The target is a bacterial HAD family hydrolase with the sequence: MIKALIFDFDGTILDTESQEYQALKEIFEDHGCELPLEVWGKCIGTHNVFDPYEYLEEQYKQPVNHDELREKRVNRSHSLIHEQEALPGVIAYLEAAKEMGLKIGLASSSTRSWVTGHLERIGLLHYFETIKTSDDVEQVKPNPALYVEAAKALGVKPEEAVAFEDSLNGAKAAKAAGMHCVVIPNPVTKHMNFDEMDLVLESLAEKELHQLLSTFK

The starting design is an 89-residue helical minibinder with the sequence: MTEQEAPLNIYPVLQLARRVNPAAYREYFDLAFEHERLQRILKRGGGGVSEEEVQRINRRIFELSKQLQRQFDEFVQLYLAEMRRREQQ

This is the structural model for those sequences.
């Protein structure tokens, strides 16, 4: 019997990833260059870390100030993220969970200040009985520690929890903790193999919580 | 539980830090950005980040989290000192 929901934050509650891409795309366009989403998406997960500013220099054919552009990208992406509200279906799930008496937790590889600052901004902080972040563990996802600590704080067994994730490594962390995992991939992560996951959705808005929970015993 | 139930708007704390000690604020911002970048590499890495690289990144994230926590606590102290100063005026 499911007693708890445990949410990832970035890409699950708030769309931070699209805004990072948009900010970087704008920098390329300011130089008369192009950063296709396909290129960005394929470069994530390579053995070598993708360096977008080296890619920009290859197109621009002139050196650029990497530190200045990193700062510009950070400031722009944070400004864009600040304009975002919760992803579709998130608020409905939190309300339904509250009405059903389910415990609600959060497990994020980001910092506490990032998570709580944005949750407070969008009015959702009060739903979460526990929030576990990189401040609380020695290893973040794909290590299960964030999910293990969230379940412990909620006083539930891992098998009594459903985790919500957007990425393979986040989903691996939840499964390694012994939880059920529902994945809502984004354009960057949709190519990944989610065969071991309990359910893959295009959006939380597409299935009501009680219907989703009926698939778990 | 108490920390999660007491809503904390960190913006006044950080805005004061930026005004009173811009060098410390800039250091905090740069470290927070690096933390964000590293955890997103692990999230987006799919299958291309080696296990050794994951361990190196996790060690760095752990170090950053501890440093960020300490620096934010210092900003809270600056904030509380400013509030006491305003009460005395």
């Amino acid at each position: 019997m499911i007693k708890a929901l445990i949410f990832d934050f970035d890409g699950t509650i708030l769309d931070t990833e699209s805004q990072e891409y948009q900010a970087l795309k704008e920098i390329f366009e300011d130089h008369g260059c192009e950063l296709p989403l396909e290129v960005w998406g394929k470069c994530i997960g390579t053995h070598n870390v993708f360096d977008p500013y080296e890619y920009l220099e290859e197109q621009y054919k002139q050196p650029v100030n990497h530190d200045e552009l990193r700062e510009k990208r950070v400031n722009r992406s944070h400004s864009l993220i600040h304009e975002q509200e919760a992803l579709p279906g998130v608020i409905a799930y939190l309300e339904a969970a509250k009405e059903m008496g389910l415990k609600i937790g959060l497990a994020s590889s980001s910092t506490r200040s990032w998570v709580t600052g944005h949750l407070e901004r969008i009015g959702l902080l009060h739903y979460f009985e526990t929030i576990k972040t990189s401040d609380d563990v020695e290893q973040v996802k794909p290590n299960p520690a964030l999910y293990v600590e969230a379940a412990k704080a909620l006083g539930v067994k891992p098998e009594e929890a459903v985790a919500f994730e957007d990425s393979l490594n986040g989903a691996k962390a939840a499964k390694a903790a012994g939880m059920h995992c529902v994945v809502i991939p984004n354009p960057v992560t949709k190519h990944m193999n989610f065969d071991e996951m309990d359910l893959v959705l295009e959006s939380l808005a597409e299935k009501e919580l009680h219907q989703l929970l009926s698939t778990f015993k | 539980m108490t920390e999660q139930e007491a809503p904390l708007n960190i913006y006044p704390v950080l805005q004061l830090a930026r005004r009173v000690n811009p060098a410390a604020y800039r250091e905090y911002f740069d470290l927070a950005f690096e933390h964000e970048r590293l955890q997103r590499i692990l999230k987006r890495g799919g299958g291309g980040v080696s296990e050794e690289e994951v361990q190196r990144i996790n060690r760095r994230i752990f170090e950053l989290s501890k440093q960020l926590q300490r620096q934010f606590d210092e900003f809270v102290q600056l904030y509380l000192a400013e509030m006491r100063r305003r009460e005395q005026q």

The site spans several target helices and loops. Binder helix 3 runs from target Glu71 and Val74 to an acidic patch around target Glu17, Glu20 and Asp166. Helix 4 lies along the target stretch from Ser134 to Val140, while helices 1 and 2 approach target Glu120 and His82. All structures and binding changes described here come from computation, with nothing measured in the laboratory.

Combining G48S, V49T and N58I greatly reduces predicted binding relative to the start. Binder Gly48 and Val49 sit in a loop that grazes target Gly45 and Thr46, while Asn58 in helix 4 rests against target Gln139 and hydrogen-bonds to the Val140 backbone. The variant cannot be placed reliably, so an altered loop and a lost hydrogen bond both remain possible causes.

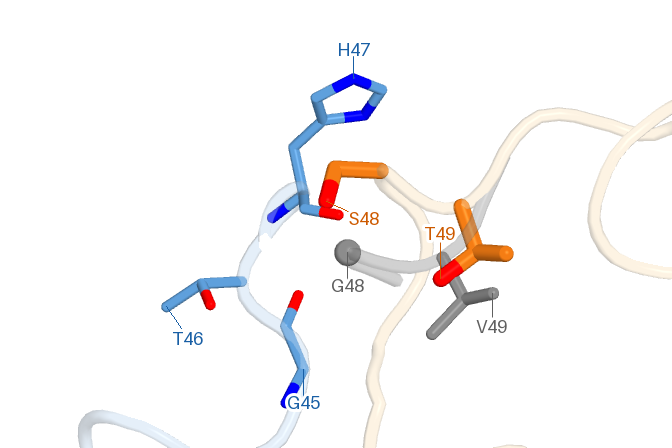
G48S and V49T are laid onto the earlier pose near target Gly45, Thr46 and His47, with old side chains gray, new ones orange and target residues blue. Each close-up shows one of several predicted models, with close polar atoms joined by dashes; the description keeps to bonds found in a majority of the models.

L42Y, in helix 3 of the starting design, is predicted to be strongly deleterious. Binder Leu42 hydrogen-bonds through its backbone to target Asn169. Tyrosine could in principle keep that bond, yet no dependable binding arrangement emerges, perhaps because the larger ring does not fit.

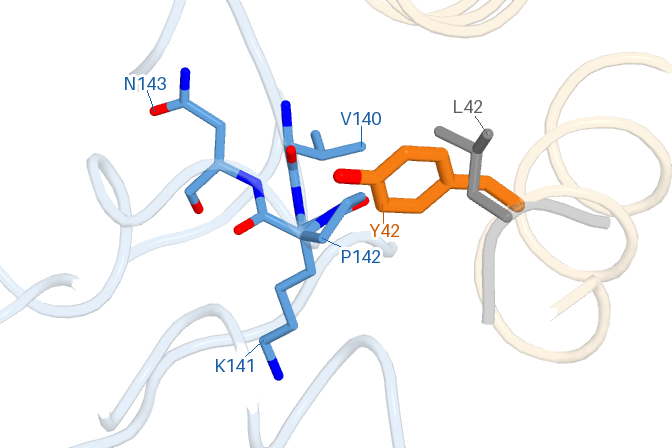
L42Y is overlaid on the earlier pose beside target Val140, Lys141, Pro142 and Asn143.

With R26H and Q69D together, predicted affinity increases over the start. In helix 3, binder His26 replaces the arginine's salt bridge to target Glu71 with a hydrogen bond. In helix 4, where Gln69 only brushes target Asp135, Asp69 hydrogen-bonds to the target's Ser113 side chain and the backbone of Arg112 and Ser113. A carboxylate suits such donors, which may offset the like charge of nearby Asp135. Neither swap can be credited alone, and both are carried forward.

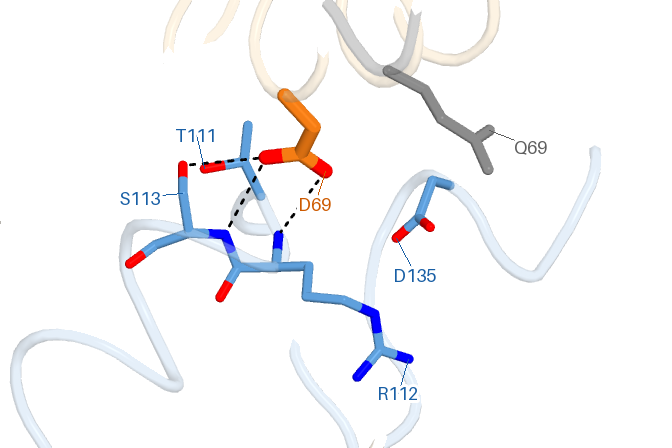
Q69D is shown with target Thr111, Arg112, Ser113 and Asp135.

Adding R44Q to this design reduces predicted binding. Binder Arg44, at the end of helix 3, forms a salt bridge with target Glu17 and lies against Ile44, Gly45 and Val188. Glutamine keeps only the contact with target Ile44, suggesting that it is too short to span this surface. The swap is dropped.

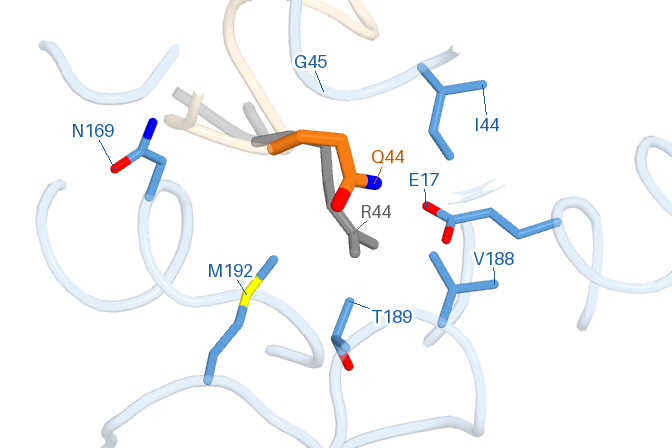
R44Q appears among target Glu17, Ile44, Gly45 and Val188.

Y11W, in helix 2, is predicted to be neutral. Either ring lies against target His78, Ser79 and His82, so the larger one finds no new partner. Elsewhere, binder Glu53 gains contact with target His47, while binder His26 and Lys43 lose their links to target Glu71 and Asp8, respectively. Tyrosine stays.

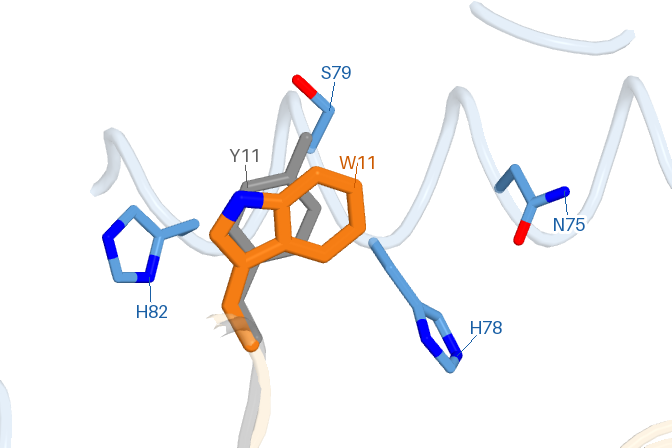
Y11W is drawn beside target Asn75, His78, Ser79 and His82.

Predicted affinity decreases sharply when Y11H is paired with L68F. In the best design so far, binder Tyr11 covers the target helix around Ser79, and Leu68 in helix 4 touches target Thr111. The variant has no trustworthy pose. Histidine may cover too little surface or phenylalanine may crowd its neighbours, but the effects cannot be separated.

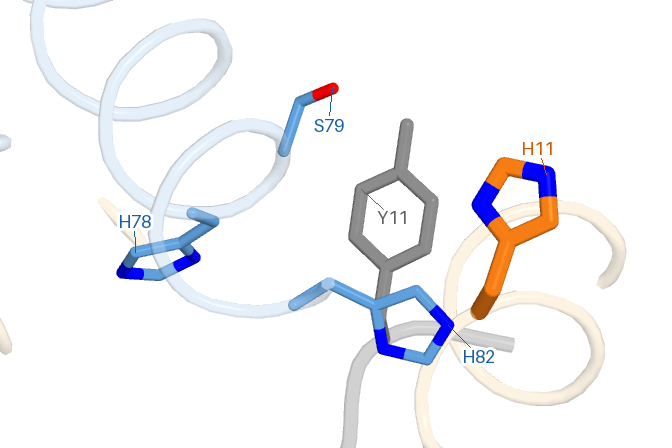
Y11H is superimposed on the earlier pose near target His78, Ser79 and His82.

The variant carrying E3F, P7Q and S65N shows much reduced predicted binding. In helix 1, position 3 makes no lasting contact in either form, while Gln7 gives up the proline's packing against target Thr116, Glu120 and Leu125. In helix 4, Asn65 keeps the serine's hydrogen bond to target Ser134 but loses its close fit against Ser134 and Asp135. Either loss could contribute.

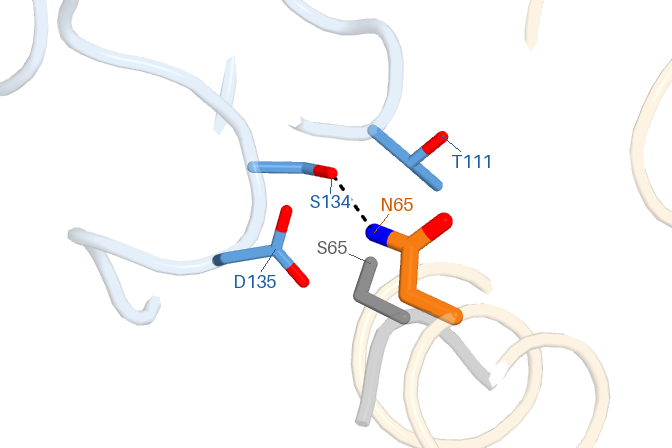
S65N is shown next to target Thr111, Ser134 and Asp135.

Y25Q with E53T is predicted to be highly deleterious. Binder Tyr25 in helix 3 hydrogen-bonds to target Asn75, which the shorter glutamine scarcely reaches. Glu53 in helix 4 only skims target His47, and threonine has no stable contact there. The lost hydrogen bond is a plausible cause, although no variant isolates it.

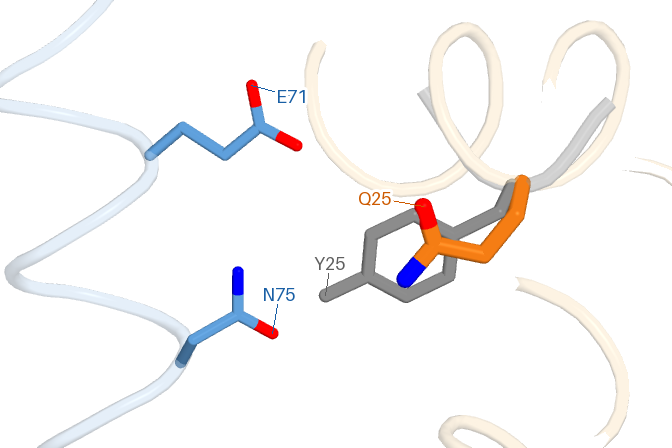
Y25Q appears with target Glu71 and Asn75.

H26T on its own decreases predicted affinity. Binder His26 hydrogen-bonds to target Glu71, whereas threonine makes no persistent contact. Since the original arginine also engages this glutamate, the position appears to favor a hydrogen-bond donor with enough reach. Histidine is retained.

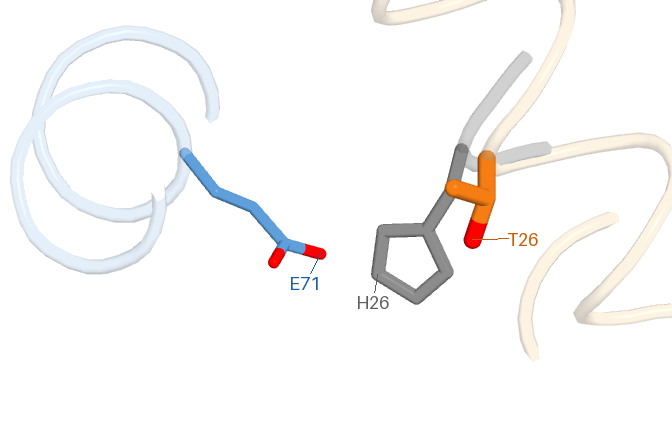
H26T is drawn opposite target Glu71.

R44Y greatly improves predicted binding. In place of the arginine's salt bridge, binder Tyr44 hydrogen-bonds to target Glu17 and Asn186, and it nestles against target Glu17, Ile44, Val188 and Thr189. A broad ring with a polar tip seems to suit this partly hydrophobic surface better than a flexible cation does. The gain comes even though binder Lys43 loses its salt bridge to target Asp8, and Tyr44 joins His26 and Asp69 in the best design so far.

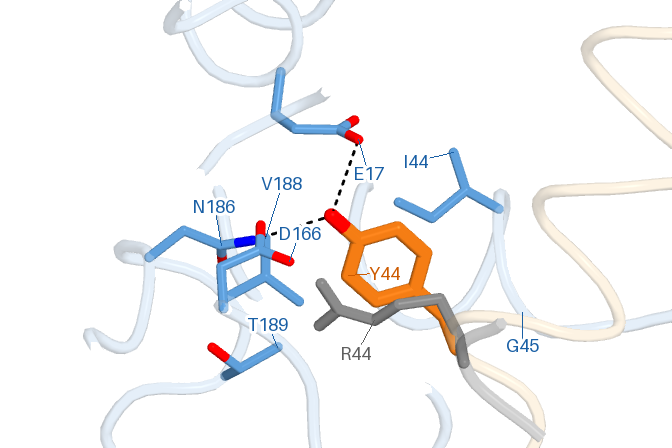
R44Y is shown among target Glu17, Ile44, Asn186, Val188 and Thr189.

On that background, R40K and I57H are together predicted to be deleterious. Binder Arg40 in helix 3 forms salt bridges with target Glu17 and Glu20. Lysine keeps only the bridge to Glu20 and adds a backbone hydrogen bond to target Arg73. Position 57 in helix 4 has no steady partner before or after. Arginine's broad charged group may serve both acids better, but the binder also adopts a different pose, which clouds that reading.

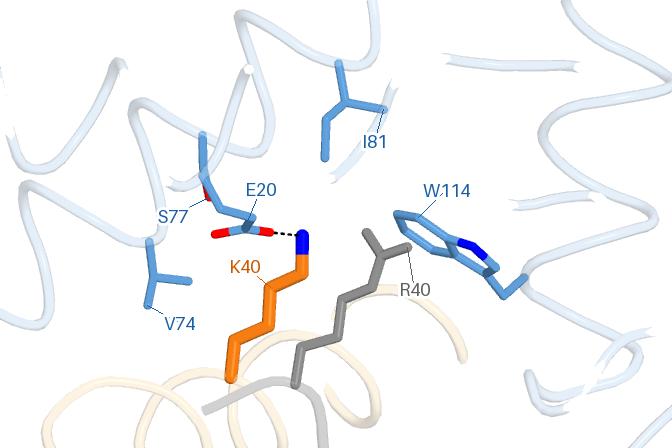
R40K is shown near target Glu20, Val74, Ser77 and Trp114, with the old binder laid onto the new pose.

Y44V causes a large decrease in predicted affinity. Valine touches target Ile44 and Gly45 but loses the tyrosine's hydrogen bonds and its packing against target Val188 and Thr189. Hydrophobicity alone therefore seems insufficient. Tyrosine and arginine both reach target Glu17 and Val188, and each fares better than its shorter replacement.

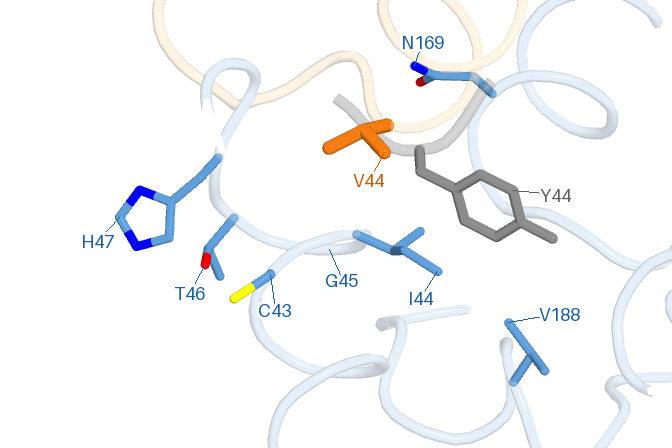
Y44V appears beside target Ile44, Gly45, Asn169 and Val188.

Predicted binding is greatly reduced by the combination of I41Q, S65R and K66Q. In helix 3, Gln41 loses the isoleucine's packing against target Thr46 and His47. In helix 4, Arg65 touches target Ser134 without the serine's hydrogen bond, and Gln66 loses a marginal contact with target Asp135. The pose shifts, and binder Ile10 parts from target Trp114, Gly117 and His118. Bulk at position 65 may displace the binder, though the other swaps could share the blame.

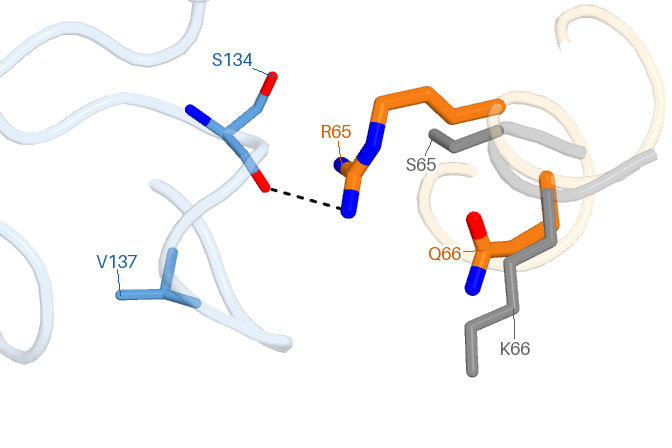
S65R and K66Q are drawn near target Ser134 and Val137, with the old binder overlaid on the new pose.

The single swap I61N, in helix 4, is predicted to be strongly deleterious. Binder Ile61 sits against target Val140, a nonpolar contact that asparagine does not maintain. Binder Ile10, Phe33 and His35 also lose contacts, suggesting that this hydrophobic pairing helps seat the wider interface.

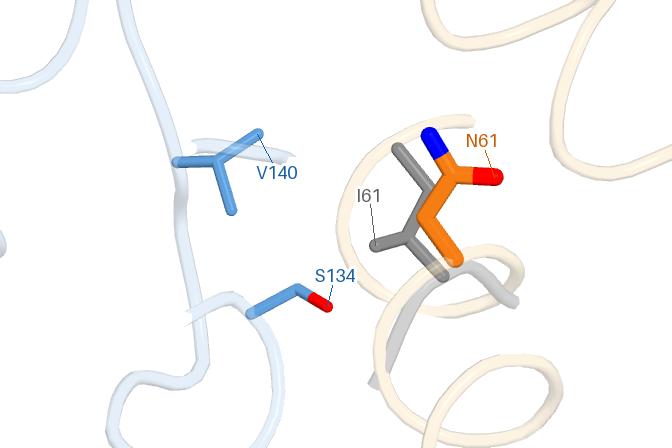
I61N is shown with target Ser134 and Val140.

I10L with E36Q leaves predicted binding essentially unchanged. In helix 2, leucine keeps the isoleucine's contacts with target Trp114 and His118 but not Gly117. In helix 3, Gln36 gives up the glutamate's salt bridge to target Arg73 and also removes a like charge near target Glu20, so the two effects may cancel. Neither swap is kept.

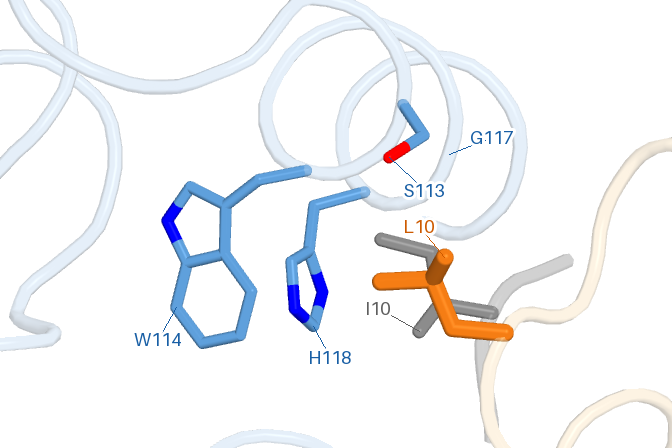
I10L appears near target Ser113, Trp114, Gly117 and His118.

P7R, L8G and F33L are jointly predicted to be beneficial. In helix 1, Pro7 has no steady contact in the best design so far, and arginine merely grazes target Gly117, while position 8 stays at the fringe near target Glu120. In helix 3, Leu33 keeps the phenylalanine's contact with target Arg70 but not Val74. These local changes do not explain the gain. Binder Gln4 now hydrogen-bonds to and rests against target Glu120, which may reflect a resettling of helix 1. All three swaps are carried forward.

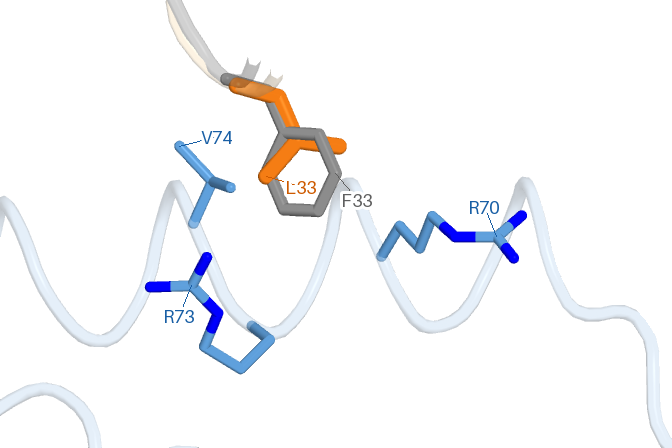
F33L is drawn beside target Arg70, Arg73 and Val74.

When D69L is added, predicted affinity decreases steeply. Leucine cannot reproduce the hydrogen bonds from binder Asp69 to the side chain and backbone of target Ser113, and it only brushes target Asp135. Distant contacts with target Glu120 and His82 are also lost. The aspartate's bonds thus appear to outweigh any repulsion from Asp135, and it is retained.

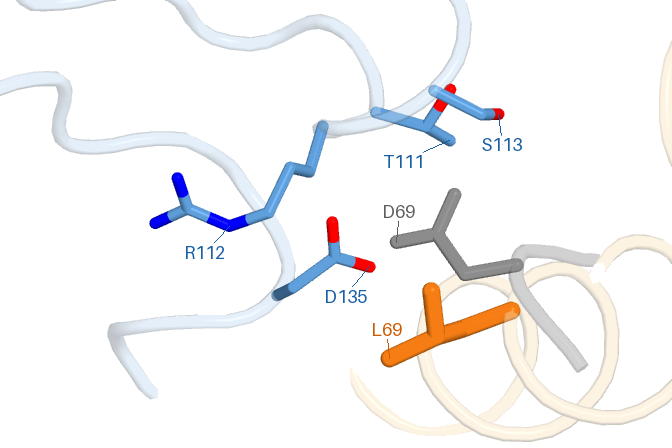
D69L is shown among target Thr111, Arg112, Ser113 and Asp135.

The best design overall carries P7R, L8G, R26H, F33L, R44Y and Q69D, and its predicted binding is greatly improved over the start, with a confidently modelled interface. Its sequence is: MTEQEARGNIYPVLQLARRVNPAAYHEYFDLALEHERLQRILKYGGGGVSEEEVQRINRRIFELSKQLDRQFDEFVQLYLAEMRRREQQ

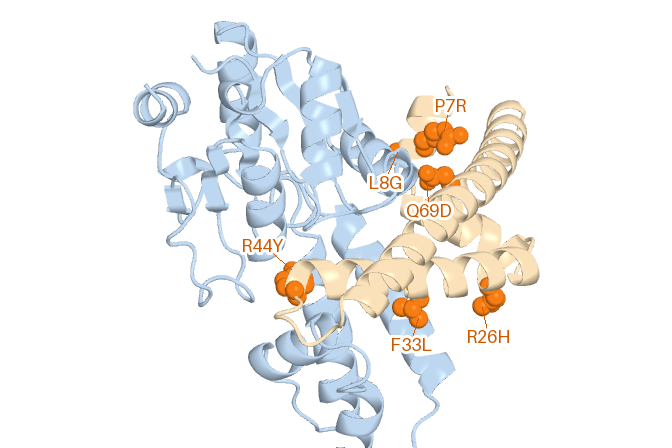
The whole final complex is shown with the target pale blue, the binder pale orange and side chains that differ from the start as orange spheres.

Against this target, the predictions favor a binder whose helix 3 ends in a large, polar-tipped aromatic, Tyr44, spanning target Glu17, Asn186 and Val188. Nearby, binder Arg40 and Lys43 complement the acidic patch, although neither is tested alone. Helix 4 does best with a hydrophobic residue at 61 against target Val140 and a hydrogen-bond acceptor at 69 for target Ser113, while position 26 favors a donor that reaches target Glu71. Either tyrosine or tryptophan serves at 11, and combined swaps argue more tentatively for keeping binder Tyr25, Ile41, Asn58 and Ser65. The predictions disfavor shorter side chains at 26 and 44, tyrosine at 42, a polar residue at 61 and a nonpolar one at 69.